Student: The target is a molybdopterin dinucleotide-binding domain-containing protein from the TACK group, with this sequence: MQQKLNLILLTGRTIDQGVGKESGKGTKLYFESTTICYMDEVDMKAIGLRNNDHILVTSPEGSVVLRAVKHPRGAMPGMIYIPYGPWANSICSTDTTSIGMPSFKGTPVEVKPAPNQPILTLQELLRKEFGR

The starting design is a 67-residue minibinder: SMRRFIMFLTEIRDQAIDAGDYRLASQVQDIINEARRVLAAGTPEMPRQLRELVERALDVVDYHLDN

The two are predicted to dock like this:
């Protein structure tokens, strides 16, 4: 029974991020679509995660709570995929982050279940990262 | 840091553009531009200036996303 995993974080665009705009209510939905973390089913089972469970993802830069989702198209053992966005940016190094481009280097992260921990709103995230 | 703040705002701007919210994107870009000027100036007042820019960013986000 594992309590955490050491995985490699990749970031990039999803189909949802590239679809184009929705109505005015779409802005919030677009931001919220980047609070997901795609994982391989084998890795999720290894630490007892079900689809949509909350996880804490920790890197040298910080940590963030995201929603774990089984990757729909294939095996990605040892890796997680988080869409570009403010939440992913909070744990990525400024040395490896580039605008709009997939990261090929990957960031080592620790992933563990975070039951009952909320996903921060964008305002809460900004205050956590840059407040005071 | 100011550099990390600028990167954070860039992601917000890009997401706003993807969502088609160009008013939000424009207001975030204005903050980015000011943050870059503050970073380039490099004065001892940068920590205070960063705090002020963060509050401005929070006001912009609150206005456009959930108020």
């Amino acid at each position: 029974m594992q309590q955490k995993l050491n995985l490699i974080l990749l970031t990039g665009r999803t189909i949802d991020q590239g679809v184009g705009k929705e109505s005015g209510k779409g802005t919030k939905l677009y931001f919220e679509s980047t609070t997901i973390c795609y994982m391989d089913e084998v890795d999720m089972k290894a630490i007892g995660l079900r689809n949509n469970d909350h996880i804490l993802v920790t890197s040298p830069e910080g940590s963030v709570v995201l929603r774990a989702v089984k990757h729909p198209r294939g095996a990605m053992p040892g890796m997680i995929y988080i869409p570009y966005g403010p939440w992913a940016n909070s744990i990525c190094s400024t040395d490896t982050t580039s605008i709009g481009m997939p990261s090929f280097k990957g960031t080592p992260v620790e992933v563990k279940p975070a039951p009952n921990q909320p996903i921060l709103t964008l305002q809460e995230l900004l205050r956590k990262e840059f407040g005071r | 840091s100011m550099r990390r703040f600028i990167m954070f705002l860039t992601e917000i701007r890009d997401q706003a553009i993807d969502a088609g919210d160009y008013r939000l994107a424009s207001q975030v870009q204005d903050i980015i531009n000011e943050a870059r000027r503050v970073l380039a100036a490099g004065t001892p007042e940068m920590p205070r200036q960063l705090r002020e820019l963060v509050e401005r960013a929070l006001d912009v986000v609150d206005y456009h996303l959930d108020n």

Where do they meet?

Tutor: The binder's first helix lies against target Tyr30, Phe31, the stretch from Tyr84 to Thr94, and Phe130. Its third helix meets the target helix running through Leu122, Leu126 and Phe130. All structures, and all gains, losses and unchanged outcomes, are computed estimates rather than measurements. Each variant is compared with the template, meaning the best design so far.

Student: What does Ile12→Phe do? In the binder's first helix, Ile12 rests against target Phe31, Pro86 and Leu122.

Tutor: Predicted binding is weaker, so Ile12 stays. The variant has no reliable modelled placement, leaving its contacts unknown. A rigid aromatic ring may be too bulky for the space isoleucine occupies.

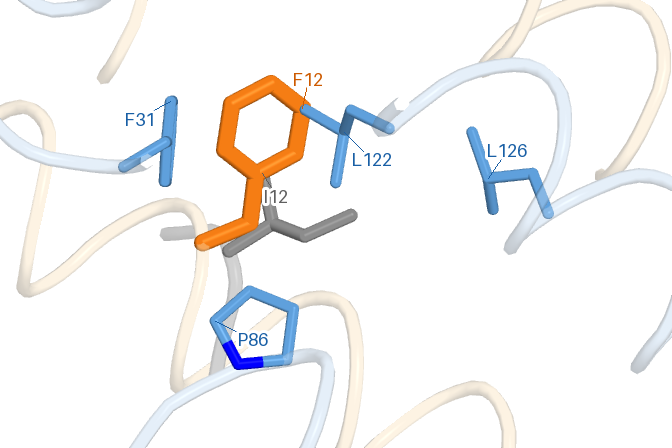
Ile12→Phe, with the old side chain gray, the new one orange, and target Phe31, Pro86, Leu122 and Leu126 blue. The close-ups each come from a single predicted structure, whose polar contacts are dashed; only those that persist from model to model count as bonds in the text.

Student: And Asp62→Gly, in the third helix? The aspartate touches target Gln123 and hydrogen-bonds to it.

Tutor: Predicted binding is about the same, and the template stands. Glycine only grazes Gln123, and binder Leu24 loses contact with target Phe31. However, the backbone of binder Leu58 gains a hydrogen bond to Gln123, which may compensate.

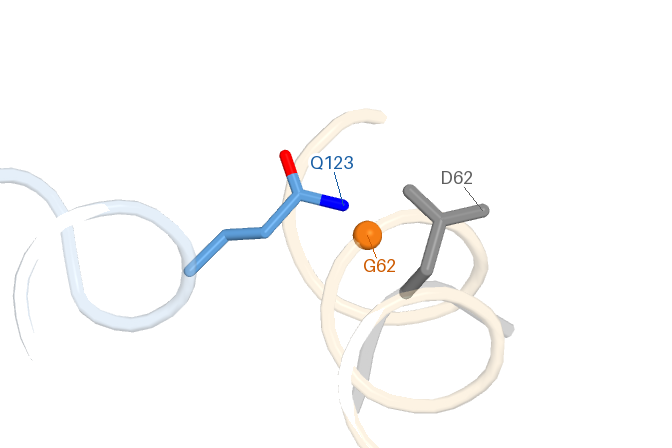
Asp62→Gly beside target Gln123.

Student: In the same helix, Arg51 just brushes target Arg132. What about Arg51→Ala?

Tutor: There is no real predicted change, so it isn't kept. Alanine makes no lasting target contact, and the arginine probably has little to contribute either.

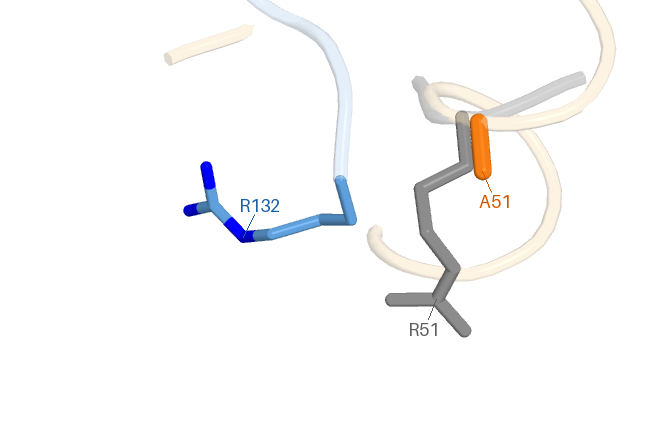
Arg51→Ala near target Arg132.

Student: How does Leu65→Gln fare? Leu65 ends the third helix, against target Thr27 and Leu122.

Tutor: It is predicted to impair binding, and leucine remains. No dependable arrangement of the complex emerges. Perhaps a polar amide is a poor partner for the nonpolar side chain of Leu122.

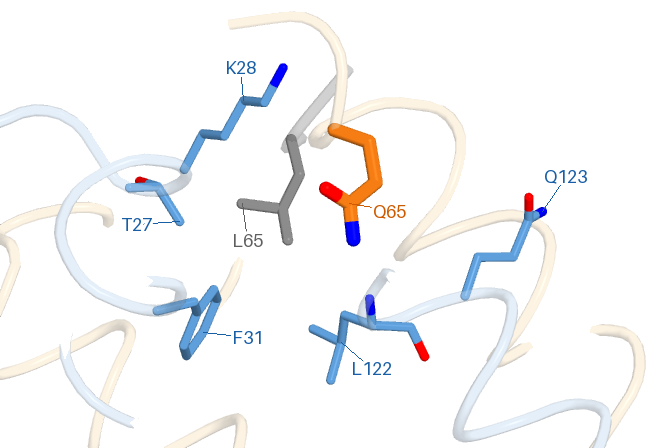
Leu65→Gln among target Thr27, Lys28, Phe31, Leu122 and Gln123.

Student: Asp21, in a binder loop, hydrogen-bonds to target Thr27. What happens with Asp21→Ser?

Tutor: The prediction is essentially level, so Asp21 stays. Serine also hydrogen-bonds to Thr27 and sits against it, suggesting that the bond needs no negative charge.

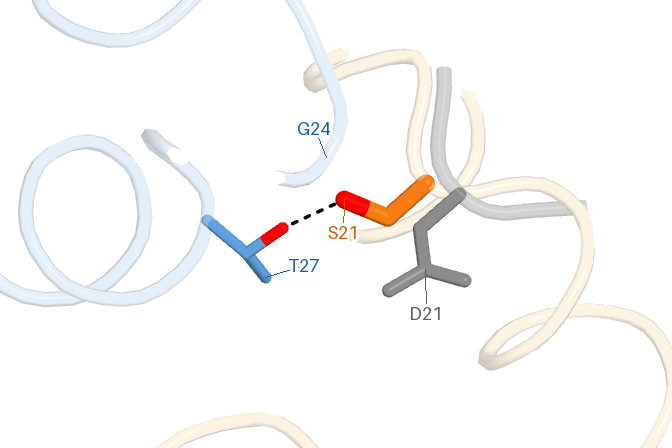
Asp21→Ser with target Gly24 and Thr27.

Student: What of Phe5→Gln? This first-helix ring leans on target Phe130.

Tutor: That is a predicted loss, and the swap is dropped. The binder can't be placed with confidence, but glutamine plausibly fails to replace the nonpolar contact between two rings.

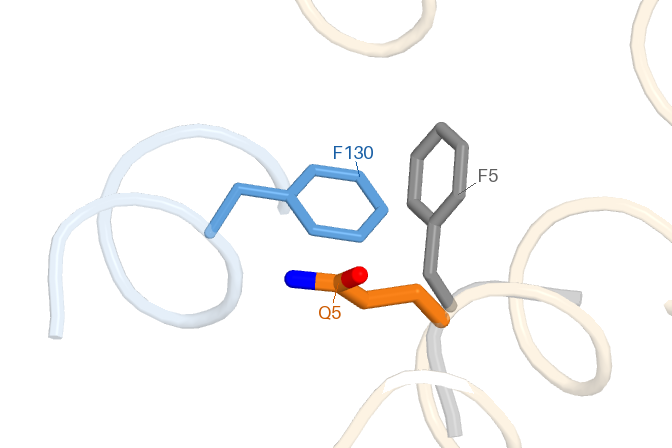
Phe5→Gln beside target Phe130.

Student: Asp66, in the binder's tail, has no steady partner on the target. Does Asp66→Lys matter?

Tutor: Predicted binding hardly moves, and the template is unchanged. Lysine finds no steady partner either, which may be why reversing the charge is tolerated. Elsewhere, binder Met7 picks up contact with target Thr94.

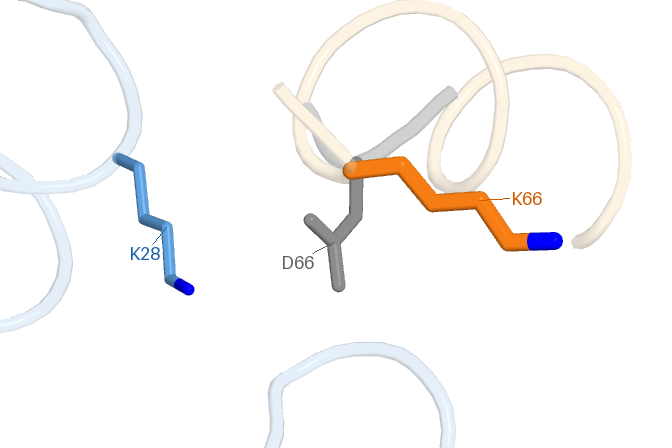
Asp66→Lys with target Lys28.

Student: What does Leu65→Ser do, where the leucine meets target Thr27 and Leu122?

Tutor: Predicted binding weakens, so it is set aside. Again there is no trustworthy placement. Two polar residues of different sizes now fare poorly here, suggesting that this template benefits from a nonpolar contact.

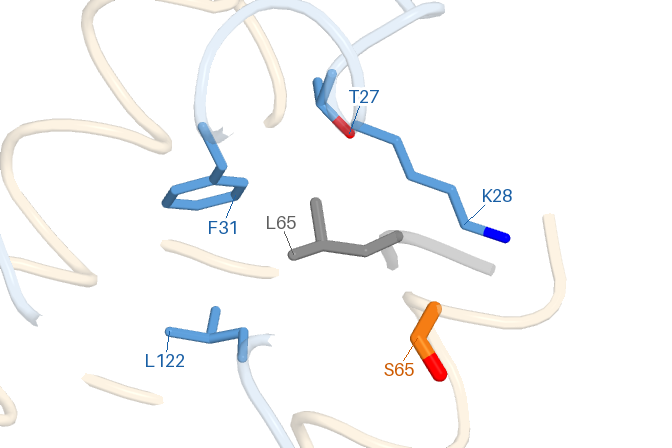
Leu65→Ser among target Thr27, Lys28, Phe31 and Leu122.

Student: And Glu11→Thr, in the first helix? Glu11 touches target Gly85 and Asn89, and hydrogen-bonds to the Gly85 backbone.

Tutor: The predicted gain is large, and this variant becomes the template. Thr11 nestles against target Tyr84, Gly85 and Pro86 and hydrogen-bonds to Asn89. Binder Asp14 and Gln15 also settle against Tyr84, with Asp14 forming a hydrogen bond to it. Threonine offers a methyl and a hydroxyl on a short side chain, which probably lets the helix fit this target loop more closely than a long, charged glutamate allows.

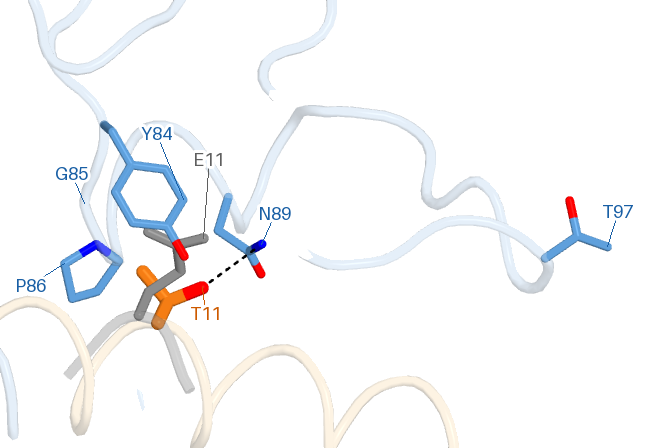
Glu11→Thr with target Tyr84, Gly85, Pro86 and Asn89.

Student: In the third helix, Ala57 scarcely reaches target Leu126. What comes of Ala57→Leu?

Tutor: Predicted binding is much stronger, so Leu57 joins Thr11 in the template. It presses against Leu126, likely filling a hydrophobic gap that alanine leaves open. Contacts shift along the first helix too. Binder Arg4 gains a hydrogen bond to the backbone of target Cys92, and binder Met7 and Phe8 gain contact with target Asn89. Meanwhile, Phe8 leaves target Leu125 and Leu126, and binder Gln15 stops packing against target Tyr84.

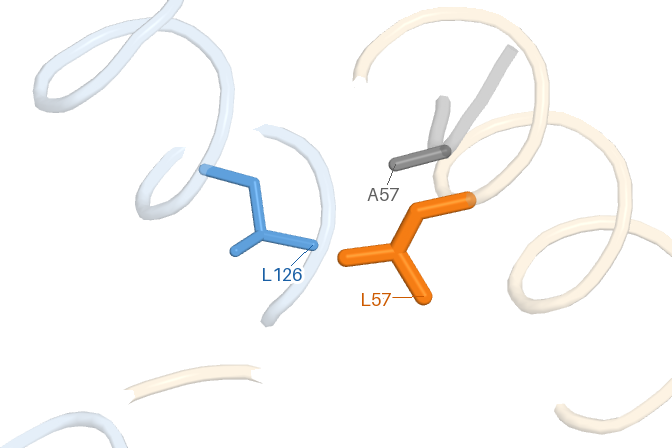
Ala57→Leu beside target Leu126.

Student: What about Gln15→Leu? This first-helix glutamine touches target Tyr30, Phe31 and Gly85, and hydrogen-bonds to Gln17 and the Tyr84 backbone.

Tutor: It is predicted to improve binding and is carried forward. Leu15 gives up those hydrogen bonds and lies against target Tyr30, Phe31 and Thr34. This largely aromatic patch seems to prefer a hydrocarbon. A polar group must shed water to enter an interface, so its hydrogen bonds may bring little net benefit.

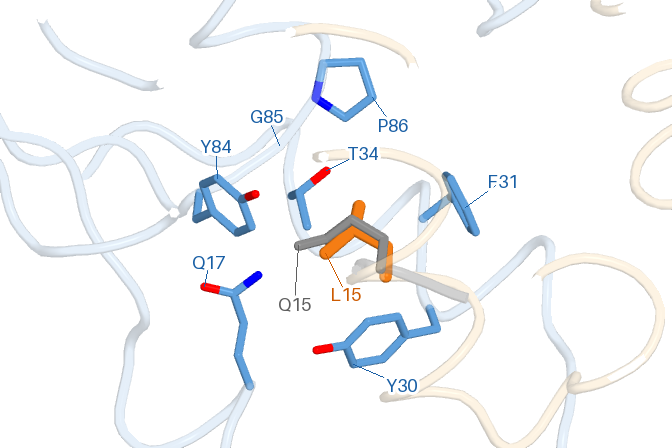
Gln15→Leu with target Gln17, Tyr30, Phe31, Thr34 and Tyr84.

Student: Binder Leu65 now contacts target Thr27, Lys28, Phe31 and Leu122. How does Leu65→Ala compare?

Tutor: It is predicted to be about neutral, and Leu65 stays. Alanine only skims target Lys28 and Gln123, while binder Ile12 loses target Leu122 and binder Leu15 loses target Thr34. So leucine's bulk appears dispensable here. Alanine, being nonpolar and helix-friendly, may suit the spot better than glutamine or serine, or the improved template may depend less on it. These variants can't separate the two explanations.

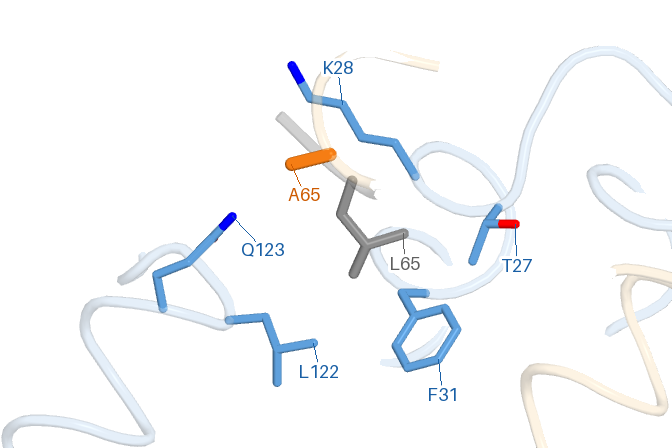
Leu65→Ala among target Thr27, Lys28, Phe31, Leu122 and Gln123.

Student: And Val54→Leu? In the third helix, Val54 sits against target Phe130.

Tutor: No clear gain or loss is predicted, so valine remains. Leucine keeps Phe130 and also reaches target Leu126. Binder Leu57 and Leu58 already cover that residue, so further contact may add little.

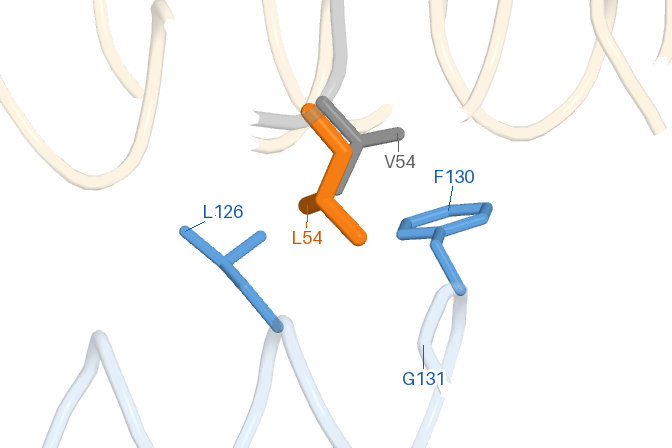
Val54→Leu near target Leu126 and Phe130.

Student: Phe8, in the first helix, lies among target Pro86, Asn89, Ser90, Glu129 and Phe130. What does Phe8→Tyr bring?

Tutor: Much the same predicted binding, and the swap isn't adopted. Tyrosine keeps those neighbours, adds target Leu126 and hydrogen-bonds to the Ser90 backbone. But binder Arg4 loses a salt bridge with target Glu129, so the changes may cancel.

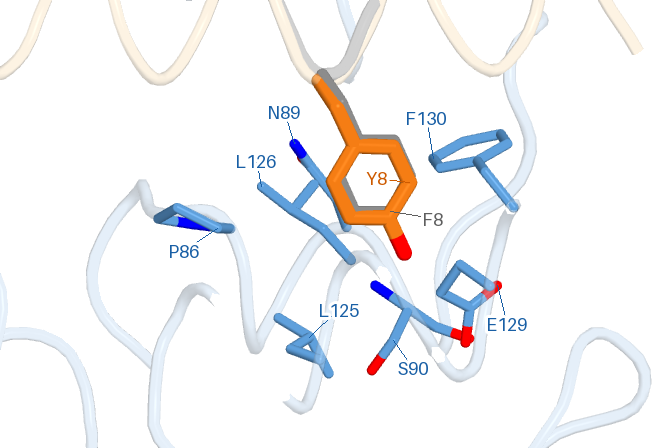
Phe8→Tyr among target Pro86, Asn89, Ser90, Leu126, Glu129 and Phe130.

Student: How about Ala19→Arg, late in the first helix? Ala19 touches target Thr27 and Tyr30, and shares a backbone-to-backbone hydrogen bond with Gly24.

Tutor: Predicted binding holds steady, as does the template. Arginine still touches Thr27 and Tyr30, and its hydrogen bond goes to the backbone of target Lys25 instead. Binder Asp21 no longer packs against Thr27. It looks like a roughly even trade.

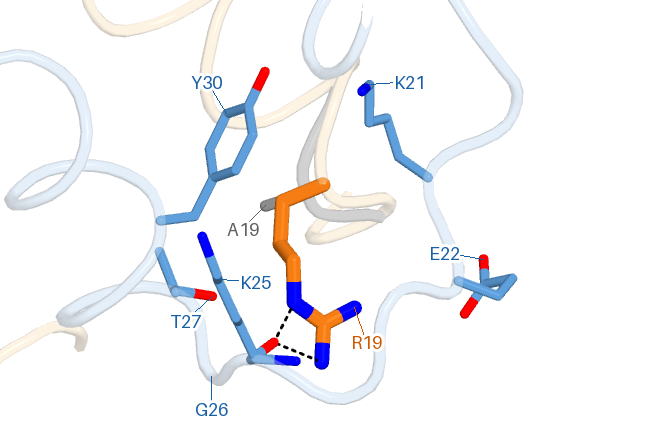
Ala19→Arg with target Lys25, Thr27 and Tyr30.

Student: Val61, in the third helix, meets target Leu122 and Gln123. What happens with Val61→Ile?

Tutor: The two are predicted to bind about equally, so Val61 is retained. Isoleucine has the same partners, while binder Leu65 loses target Phe31. The extra carbon apparently finds nothing useful to fill.

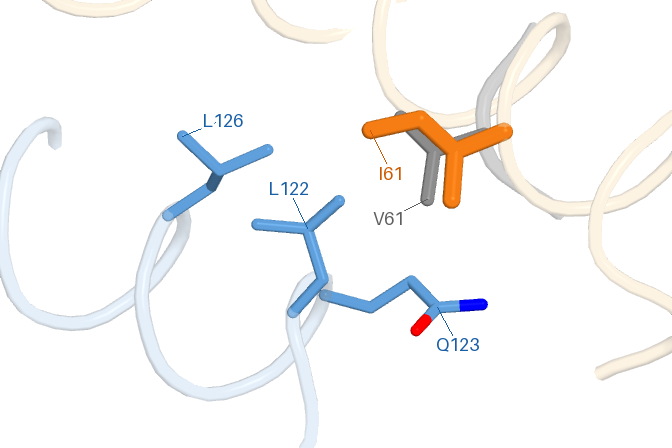
Val61→Ile beside target Leu122, Gln123 and Leu126.

Student: And Ser1→Trp? At the binder's N-terminus, the serine only grazes target Phe130.

Tutor: That gives a large predicted loss, and Ser1 stays. Tryptophan makes just glancing contact with target Glu129 and Phe130, which doesn't explain so big an effect.

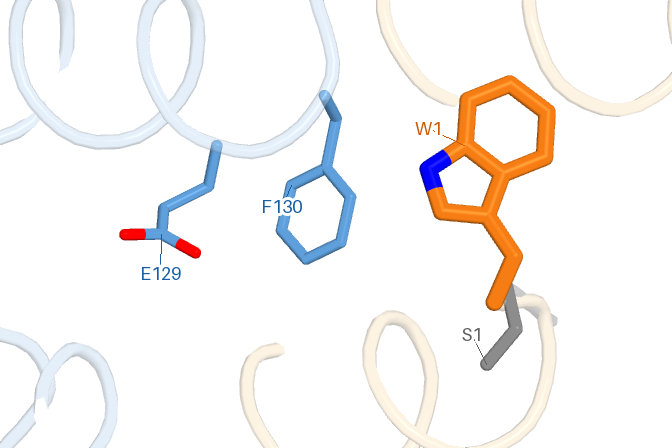
Ser1→Trp near target Glu129 and Phe130.

Student: Which design comes out best overall?

Tutor: The one carrying Glu11→Thr, Ala57→Leu and Gln15→Leu. Its predicted binding is far stronger than the starting design's, and its interface is modelled with confidence. Its sequence is: SMRRFIMFLTTIRDLAIDAGDYRLASQVQDIINEARRVLAAGTPEMPRQLRELVERLLDVVDYHLDN

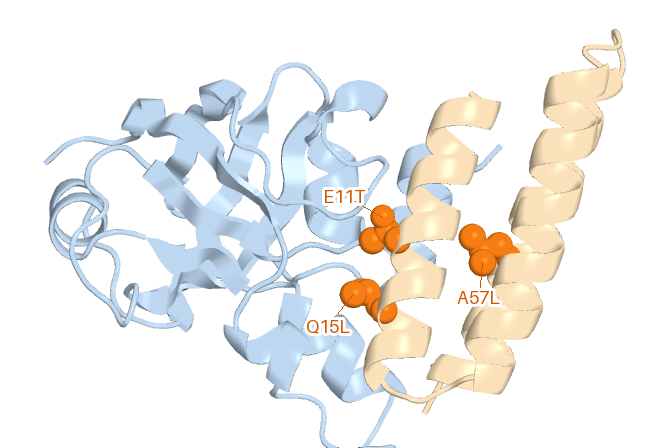
The whole final complex, with the target pale blue, the binder pale orange, and binder Thr11, Leu15 and Leu57 as orange spheres.

Student: So what does this target want from a binder?

Tutor: The predictions favor a hydrophobic face with well-fitted polar contacts. The clearest preferences are a compact threonine at binder position 11, against target Tyr84 to Pro86 and Asn89; leucine at 57, reaching target Leu126; and leucine at 15, on target Tyr30 and Phe31. They also favor keeping the ring of binder Phe5 on target Phe130, and the aliphatic Ile12 between target Phe31 and Leu122. Binder Arg4 supplies salt bridges and backbone hydrogen bonds, and Leu58 adds packing, though no variant tests either. Position 8 accepts phenylalanine or tyrosine.

The swaps to avoid, by these predictions, are phenylalanine at 12, glutamine at 5, tryptophan at 1 and, at least in the starting design, polar glutamine or serine at 65. Extra bulk at 19, 54 or 61 brings no expected benefit, nor do the charge changes at 21, 51, 62 and 66.